Designing a minibinder for a Paraprevotella xylaniphila protein

The starting design is a 67-residue minibinder that rests against its target through two helices and the loops at either end of its chain. The target is a conserved domain protein from Paraprevotella xylaniphila, or possibly one domain of it. All structures and binding effects described here come from computation, not measurement.

Target sequence: MYFCSKKVMLNTFKNYLLINNITIQNEDETTISFKKDDLYYLFVIYKDDPFYFRIMLPNLLQVTDNKDKIIQLVNDINLKFKVAKVFIVDDKNVWISVEQFAYTMDKIDDLFNRIFILYASILEEIKVKIKDL

Starting design: MEIVNSYYDFAEQLEERGKASPKTKKFIEEYEAAKTKEEKDAVQDKYVGYFTKLFKRVLGVDDDDEE

Co-folded model of the target and the binder:
Amino acid sequence: MYFCSKKVMLNTFKNYLLINNITIQNEDETTISFKKDDLYYLFVIYKDDPFYFRIMLPNLLQVTDNKDKIIQLVNDINLKFKVAKVFIVDDKNVWISVEQFAYTMDKIDDLFNRIFILYASILEEIKVKIKDL
Amino acid sequence: MEIVNSYYDFAEQLEERGKASPKTKKFIEEYEAAKTKEEKDAVQDKYVGYFTKLFKRVLGVDDDDEE
């Protein structure tokens, strides 16, 4: 039954995107790539953890000469916002991951809506804080 | 500094480190040749599947690494 849980999560999110007129750009067994508000997102699941998913923004910012300030920004965002991780990949790029366990599909569209409201808040906070960097 | 959610910055970093595959280099060439935002977005849209595979390796998604 673990294969059914994996397929249910992917299909549920795919249907959410279609209902909300969000373009799916690529999909495979574990990912859906989609573009929303001119941003390139990933929806990610894991084969061995069927109730867990991530909605991610890869490569949001490039780490430059202001590395210490970027690290402080990342820490501040992680402290302030629920369920989101902001992190540096290869000392080069800042990524965001919003991660959830969902053991039921009941009202899961409301969960997805809330995640994108969270993304809007995080992105606005980052936009303000990086203006002068 | 501004939010820039683009494959170009990631691809340039790979090239600077000598880790850019021929397909990454092709993307860079096409992106740099594009003149408008719409043309640059079209180049990115063309390469979504490729960069998704690269990002999955960074994330360790499905240890099987489907190439």

In the binder's opening loop, M1 and I3 lie against hydrophobic target residues, including L60, L61, I126 and I130, while V4 and N5 hydrogen-bond to the target's backbone. Helix 1 reaches the target's Y40, N59, Q62, D90 and K92. Helix 3 crosses the strands bearing the target's Y40, L42 and W95, with salt bridges toward both ends. Each variant is made from the best design so far and compared with it.

1. Is N5S/Q13I predicted to be a poorer binder than the starting design? Result: no, an equivalent one, so the start is kept. In the opening loop, serine preserves the hydrogen bond to the backbone of target Y40 but loses the one to P58. In helix 1, isoleucine still touches target K92 but cannot hydrogen-bond to N93. Binder L59 gains a backbone hydrogen bond to target Y46. The pair is tolerated, though the two effects cannot be separated.

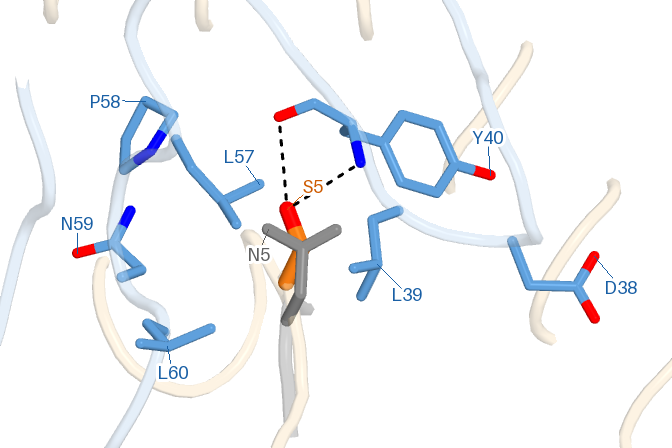
N5S near target Y40 and P58, with the old side chain gray, the new one orange and target residues blue, as in all the close-ups. Each close-up shows one of several predicted models, with close polar atoms joined by dashes; the text counts only contacts that most of the models share.

2. Is V4E expected to bind more strongly than the starting design? Result: yes, and it becomes the best design so far. Valine in the opening loop pairs its backbone with that of target L60, whereas glutamate only grazes L39, N59 and L60. Binder D45 gains contact with target Y40, and binder M1 leaves I70. These contacts do not explain the gain; perhaps a lightly buried position suits a charged side chain.

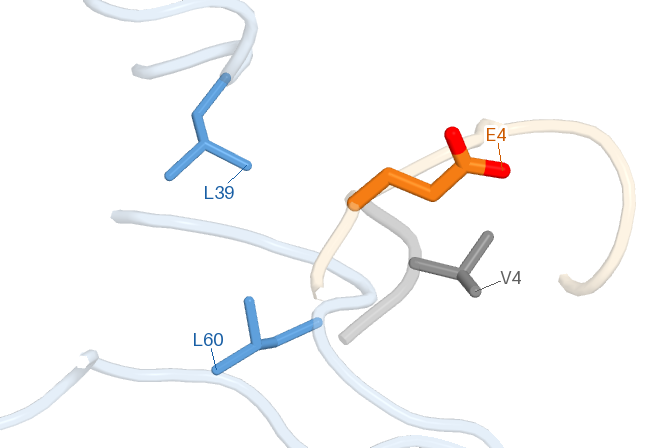
V4E beside target L39 and L60.

3. Rank Q44W against the best design so far: which is predicted to bind more strongly? Result: the existing design, by a wide margin. Both side chains at this helix 3 position touch target Y40. With tryptophan, however, neighbouring binder D45 loses its hold on Y40 and its salt bridge to target K35, and binder K37 comes close to the like-charged K35. The bulky ring probably disrupts this polar network.

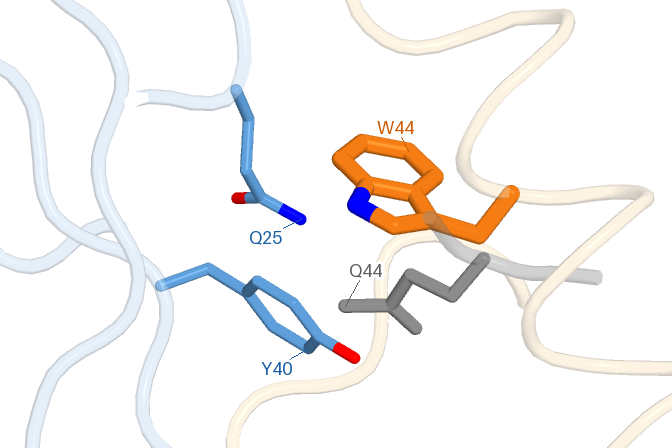
Q44W with target Q25 and Y40.

4. For predicted binding, is D63N an upgrade or a downgrade? Result: neither, and it is not adopted. Position 63 lies in the binder's acidic tail, where neither aspartate nor asparagine makes lasting contact with the target. That probably explains why removing the charge matters so little.

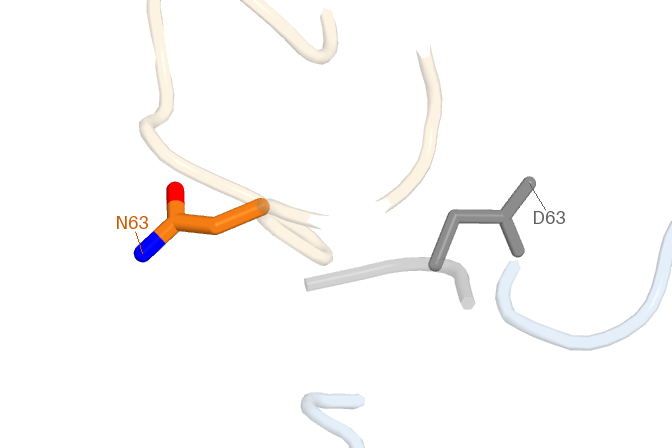
D63N, with the old binder laid onto the new pose and no target residue near enough to draw.

5. Can E4L be regarded as beneficial for modelled binding? Result: no, it is detrimental, and E4 stays. Leucine restores the backbone pairing with target L60, and binder M1 returns to I70. Yet binder D45, F55 and D62 lose contact with target Y40, N59 and K47, respectively. Glutamate has now outperformed both valine and leucine, which suggests that hydrophobic bulk is unhelpful here.

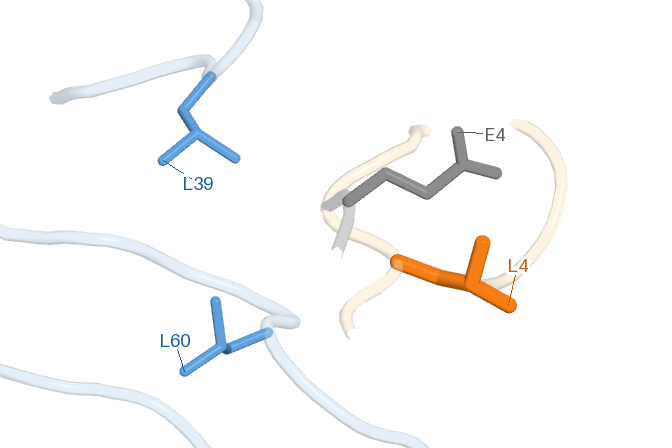
E4L beside target L39 and L60.

6. Is I3P/D9L a poorer binder, in prediction, than the best design so far? Result: yes, far poorer, and it is dropped. Isoleucine in the opening loop reaches target L60, L123, I126 and K127; proline retains only L60. In helix 1, leucine extends the contact with target Q62 to N59 and L61. Elsewhere, binder T52 and F55 come away from target L42. Vacating the hydrophobic patch is a plausible cause, but neither change is tested alone.

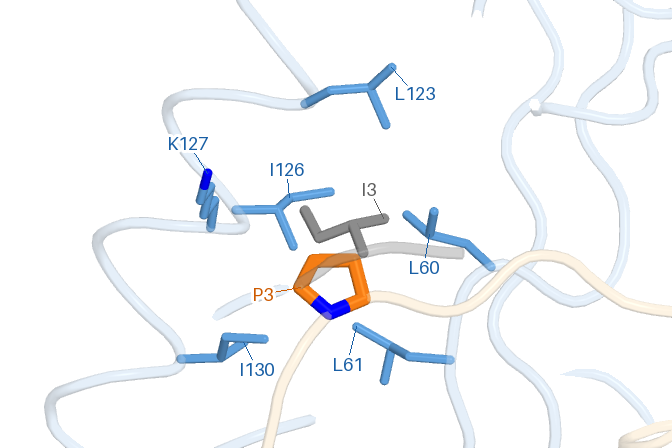
I3P among target L60, L123, I126 and K127.

7. Is F55L predicted to bind more strongly than the best design so far? Result: no, much more weakly, so F55 stays. From helix 3, the phenylalanine ring touches target L42, P58, N59 and W95. Leucine reaches only P58 and W95. It is hydrophobic too, but probably lacks the broad, flat surface needed to fill this site.

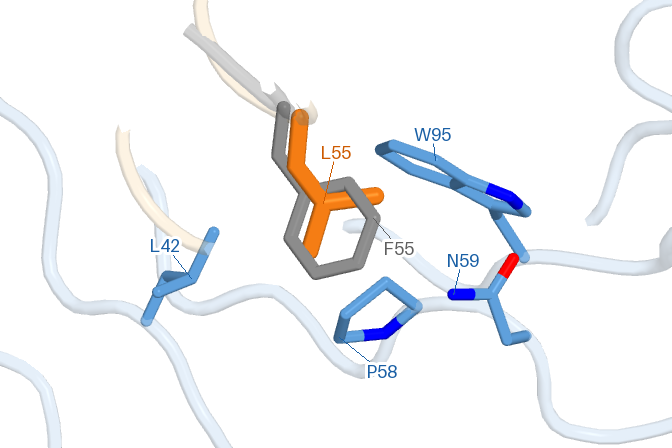
F55L among target L42, P58, N59 and W95.

8. Rank N5S/R17Y against the best design so far: which is expected to bind more strongly? Result: the existing design. Serine again loses the hydrogen bond to the backbone of target P58. In helix 1, tyrosine gives up arginine's salt bridge to target D90 and finds no stable partner. Since N5S was tolerated alongside Q13I, suspicion falls on the lost salt bridge, although R17Y is not isolated.

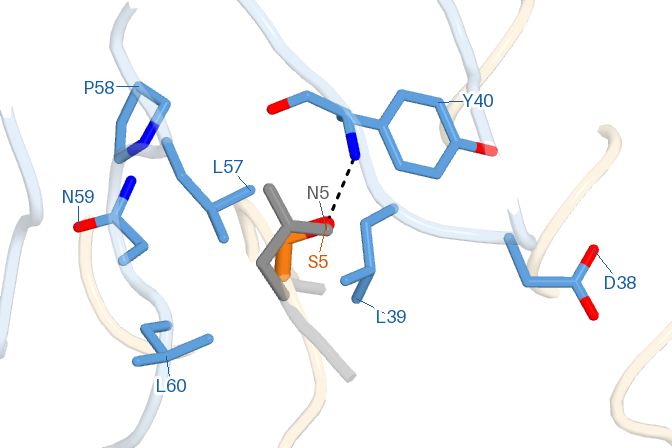
N5S near target L39, Y40 and P58.

9. Is E2D/K56I an upgrade or a downgrade for computed binding? Result: a downgrade, and it is set aside. Position 2 in the opening loop goes from no lasting contact to brushing target I130. In helix 3, lysine forms a salt bridge with target D28 and a hydrogen bond with T30. Isoleucine forfeits both, while keeping T31 and adding V44, which binder V61 now leaves. The lost polar contacts may be responsible, but the pairing leaves that uncertain.

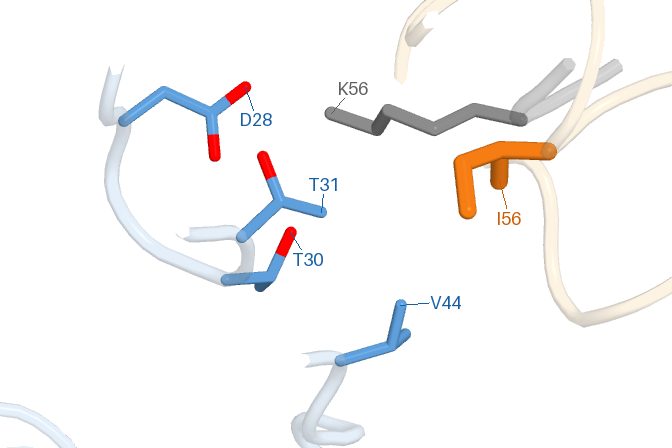
K56I with target D28, T30, T31 and V44.

10. Can Q13K be considered beneficial for predicted binding? Result: no, it is inconsequential and is not kept. Lysine in helix 1 loses glutamine's hydrogen bond to target N93, stays against K92 and reaches D90. A positive charge between an acidic and a basic target residue may gain about as much as it loses.

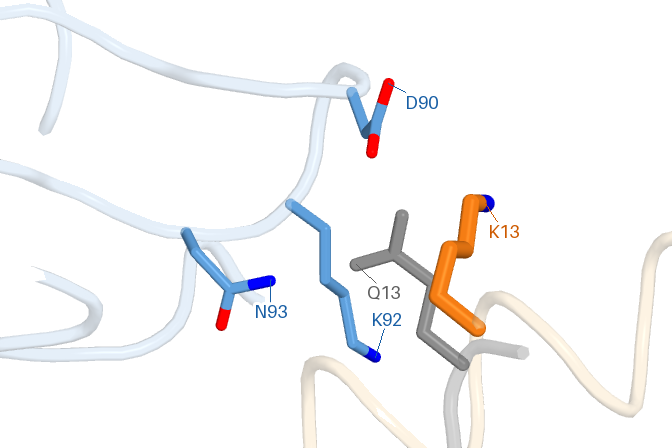
Q13K near target D90, K92 and N93.

11. Is V58D/D64E modelled as a poorer binder than the best design so far? Result: yes, much poorer, and both changes are discarded. Valine, late in helix 3, rests against target W95, a contact that aspartate abandons. In the tail, glutamate turns a glancing contact with target K47 into a salt bridge. Replacing a nonpolar partner of W95 with a charge probably costs more than that bridge returns, though the effects are not separated.

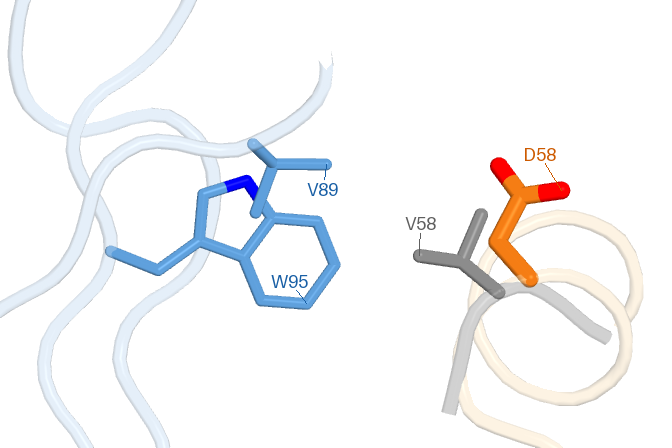
V58D near target V89 and W95.

12. Is F10L expected to be a stronger binder than the best design so far? Result: no, a weaker one, so F10 remains. Phenylalanine in helix 1 only skims target N59 and N93, and leucine skims N59 alone. Binder D62 also loses contact with target K47. Such light contacts explain little; the ring may help support the binder's own shape.

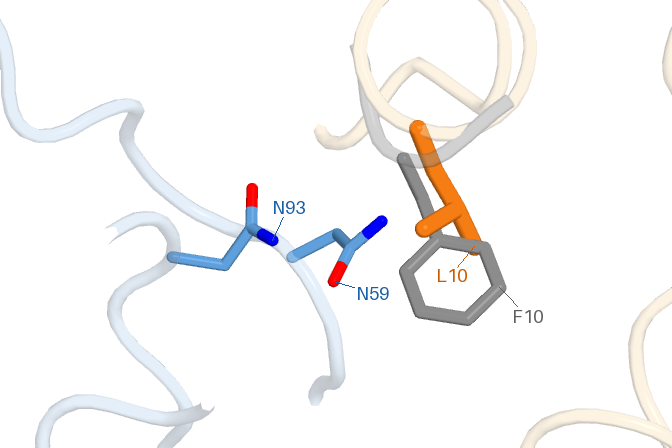
F10L near target N59 and N93.

13. Rank Q13N against the best design so far: which has the stronger predicted binding? Result: the variant, which is carried forward with V4E. The shorter asparagine still touches target K92 but loses the hydrogen bond to N93. Meanwhile, binder E4 and N5 pair their backbones with target L60, and binder M1 regains I70. The isoleucine and lysine variants also lost the N93 bond, with no benefit, so the gain may come indirectly from a better-seated opening loop.

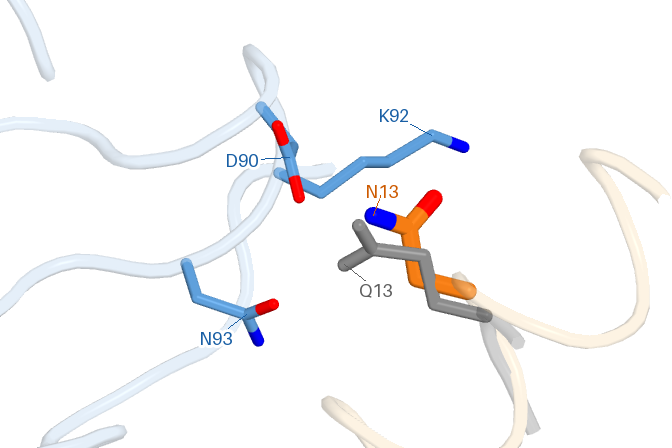
Q13N near target D90, K92 and N93.

14. For modelled binding, is D9G/T52V an upgrade or a downgrade? Result: an upgrade, and both changes join the best design so far. Glycine in helix 1 removes the side chain that lay against target Q62, leaving faint contacts with Q62 and N93. In helix 3, valine gives up threonine's hydrogen bond to target S33, keeps T31 and adds L42. Binder N5 gains a hydrogen bond to the backbone of target N59. A methyl in place of a hydroxyl plausibly suits the nonpolar L42, but the credit belongs to the pair.

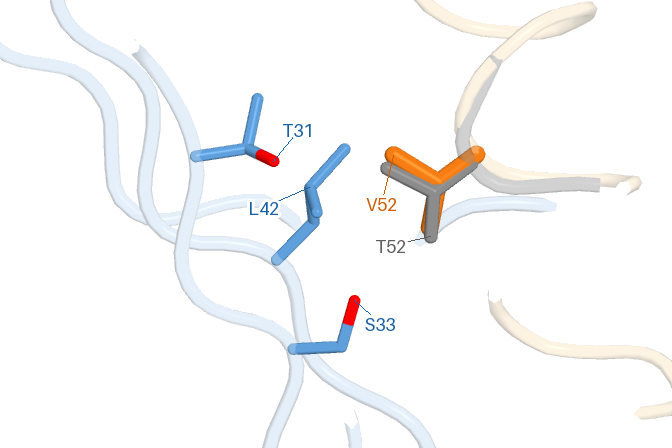
T52V with target T31, S33 and L42.

15. Can N5I be regarded as beneficial for expected binding? Result: no, it is highly detrimental, and N5 stays. Asparagine hydrogen-bonds to the backbone of target Y40, P58 and N59. Isoleucine loses all of these and instead touches L39, L57 and L60. Binder S6 also loses its backbone pairing with target N59, and binder R17 its salt bridge to D90. The site appears to need a polar group, which serine could still partly supply.

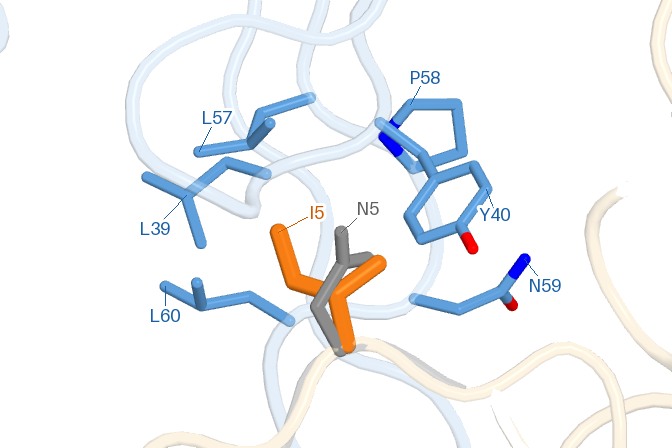
N5I among target L39, Y40, L57, P58, N59 and L60.

16. Is F55V predicted to be a poorer binder than the best design so far? Result: yes, far poorer, and it is rejected. Valine touches target P58 and W95 but misses N59. Contacts shift elsewhere too: binder N5 loses its bond to target N59, and binder D41 takes over from D45 in the salt bridge to K35. As with leucine, a smaller aliphatic side chain seems unable to replace the ring.

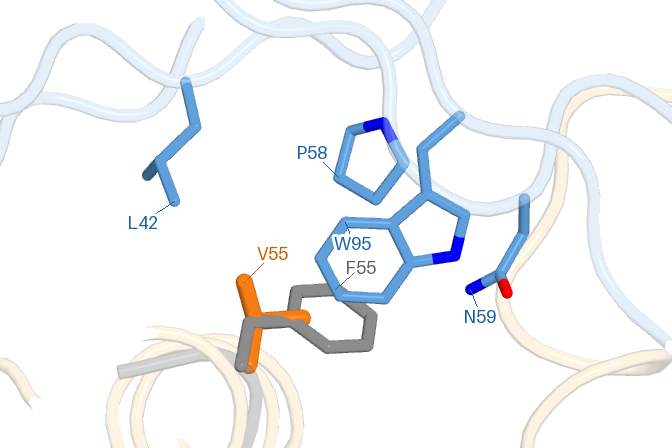
F55V among target L42, P58, N59 and W95.

17. Is Y7W computed to bind more strongly than the best design so far? Result: no, far more weakly, so Y7 stays. Tyrosine in helix 1 lies against target Y40, whereas tryptophan moves to P58, N59 and W95. Binder N5 loses its hydrogen bond to target N59, and binder S6 trades its backbone pairing with N59 for a different hydrogen bond. The larger ring probably intrudes on the area served by binder F55 and unsettles the opening loop.

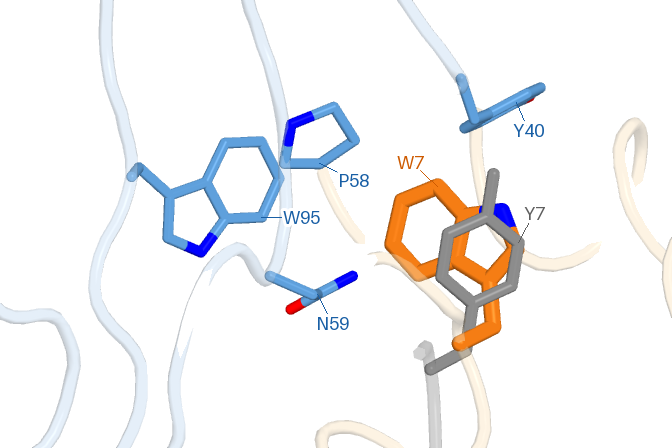
Y7W with target Y40, P58, N59 and W95.

The best design overall carries V4E/D9G/Q13N/T52V. It is predicted to bind far better than the start, and its interface is modelled with confidence.

Final design: MEIENSYYGFAENLEERGKASPKTKKFIEEYEAAKTKEEKDAVQDKYVGYFVKLFKRVLGVDDDDEE

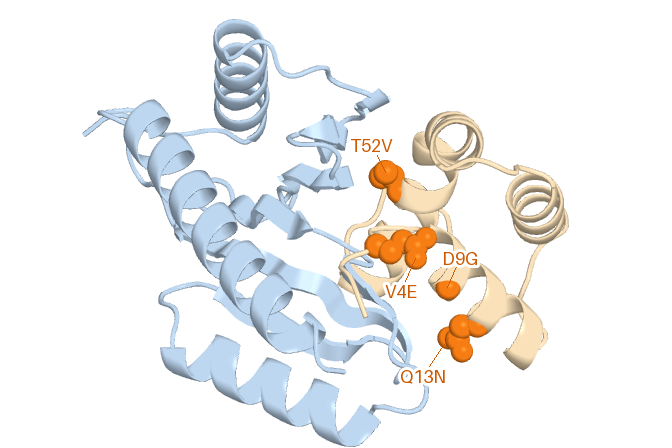
The final complex, with the target pale blue, the binder pale orange and side chains that differ from the start as orange spheres.

The predictions favor a binder that covers the target's nonpolar patches while hydrogen-bonding to its backbone around Y40 and P58 to L60. The clearest preferences in the binder are phenylalanine at 55 against target P58 and W95, a small polar residue such as asparagine at 5, and tyrosine at 7 and glutamine at 44 beside target Y40. They also favor glutamate at 4, phenylalanine at 10 and asparagine at 13, for less evident reasons.

Paired changes give softer support to hydrophobic side chains at binder positions 3 and 58, glycine at 9 together with valine at 52, and positive charges at 17 and 56 facing target D90 and D28. Position 63 is indifferent to losing its charge. The predictions argue against shrinking binder F55, making positions 4 or 5 hydrophobic, placing tryptophan at 7 or 44 and, less certainly, putting proline at 3 or an acidic side chain against target W95.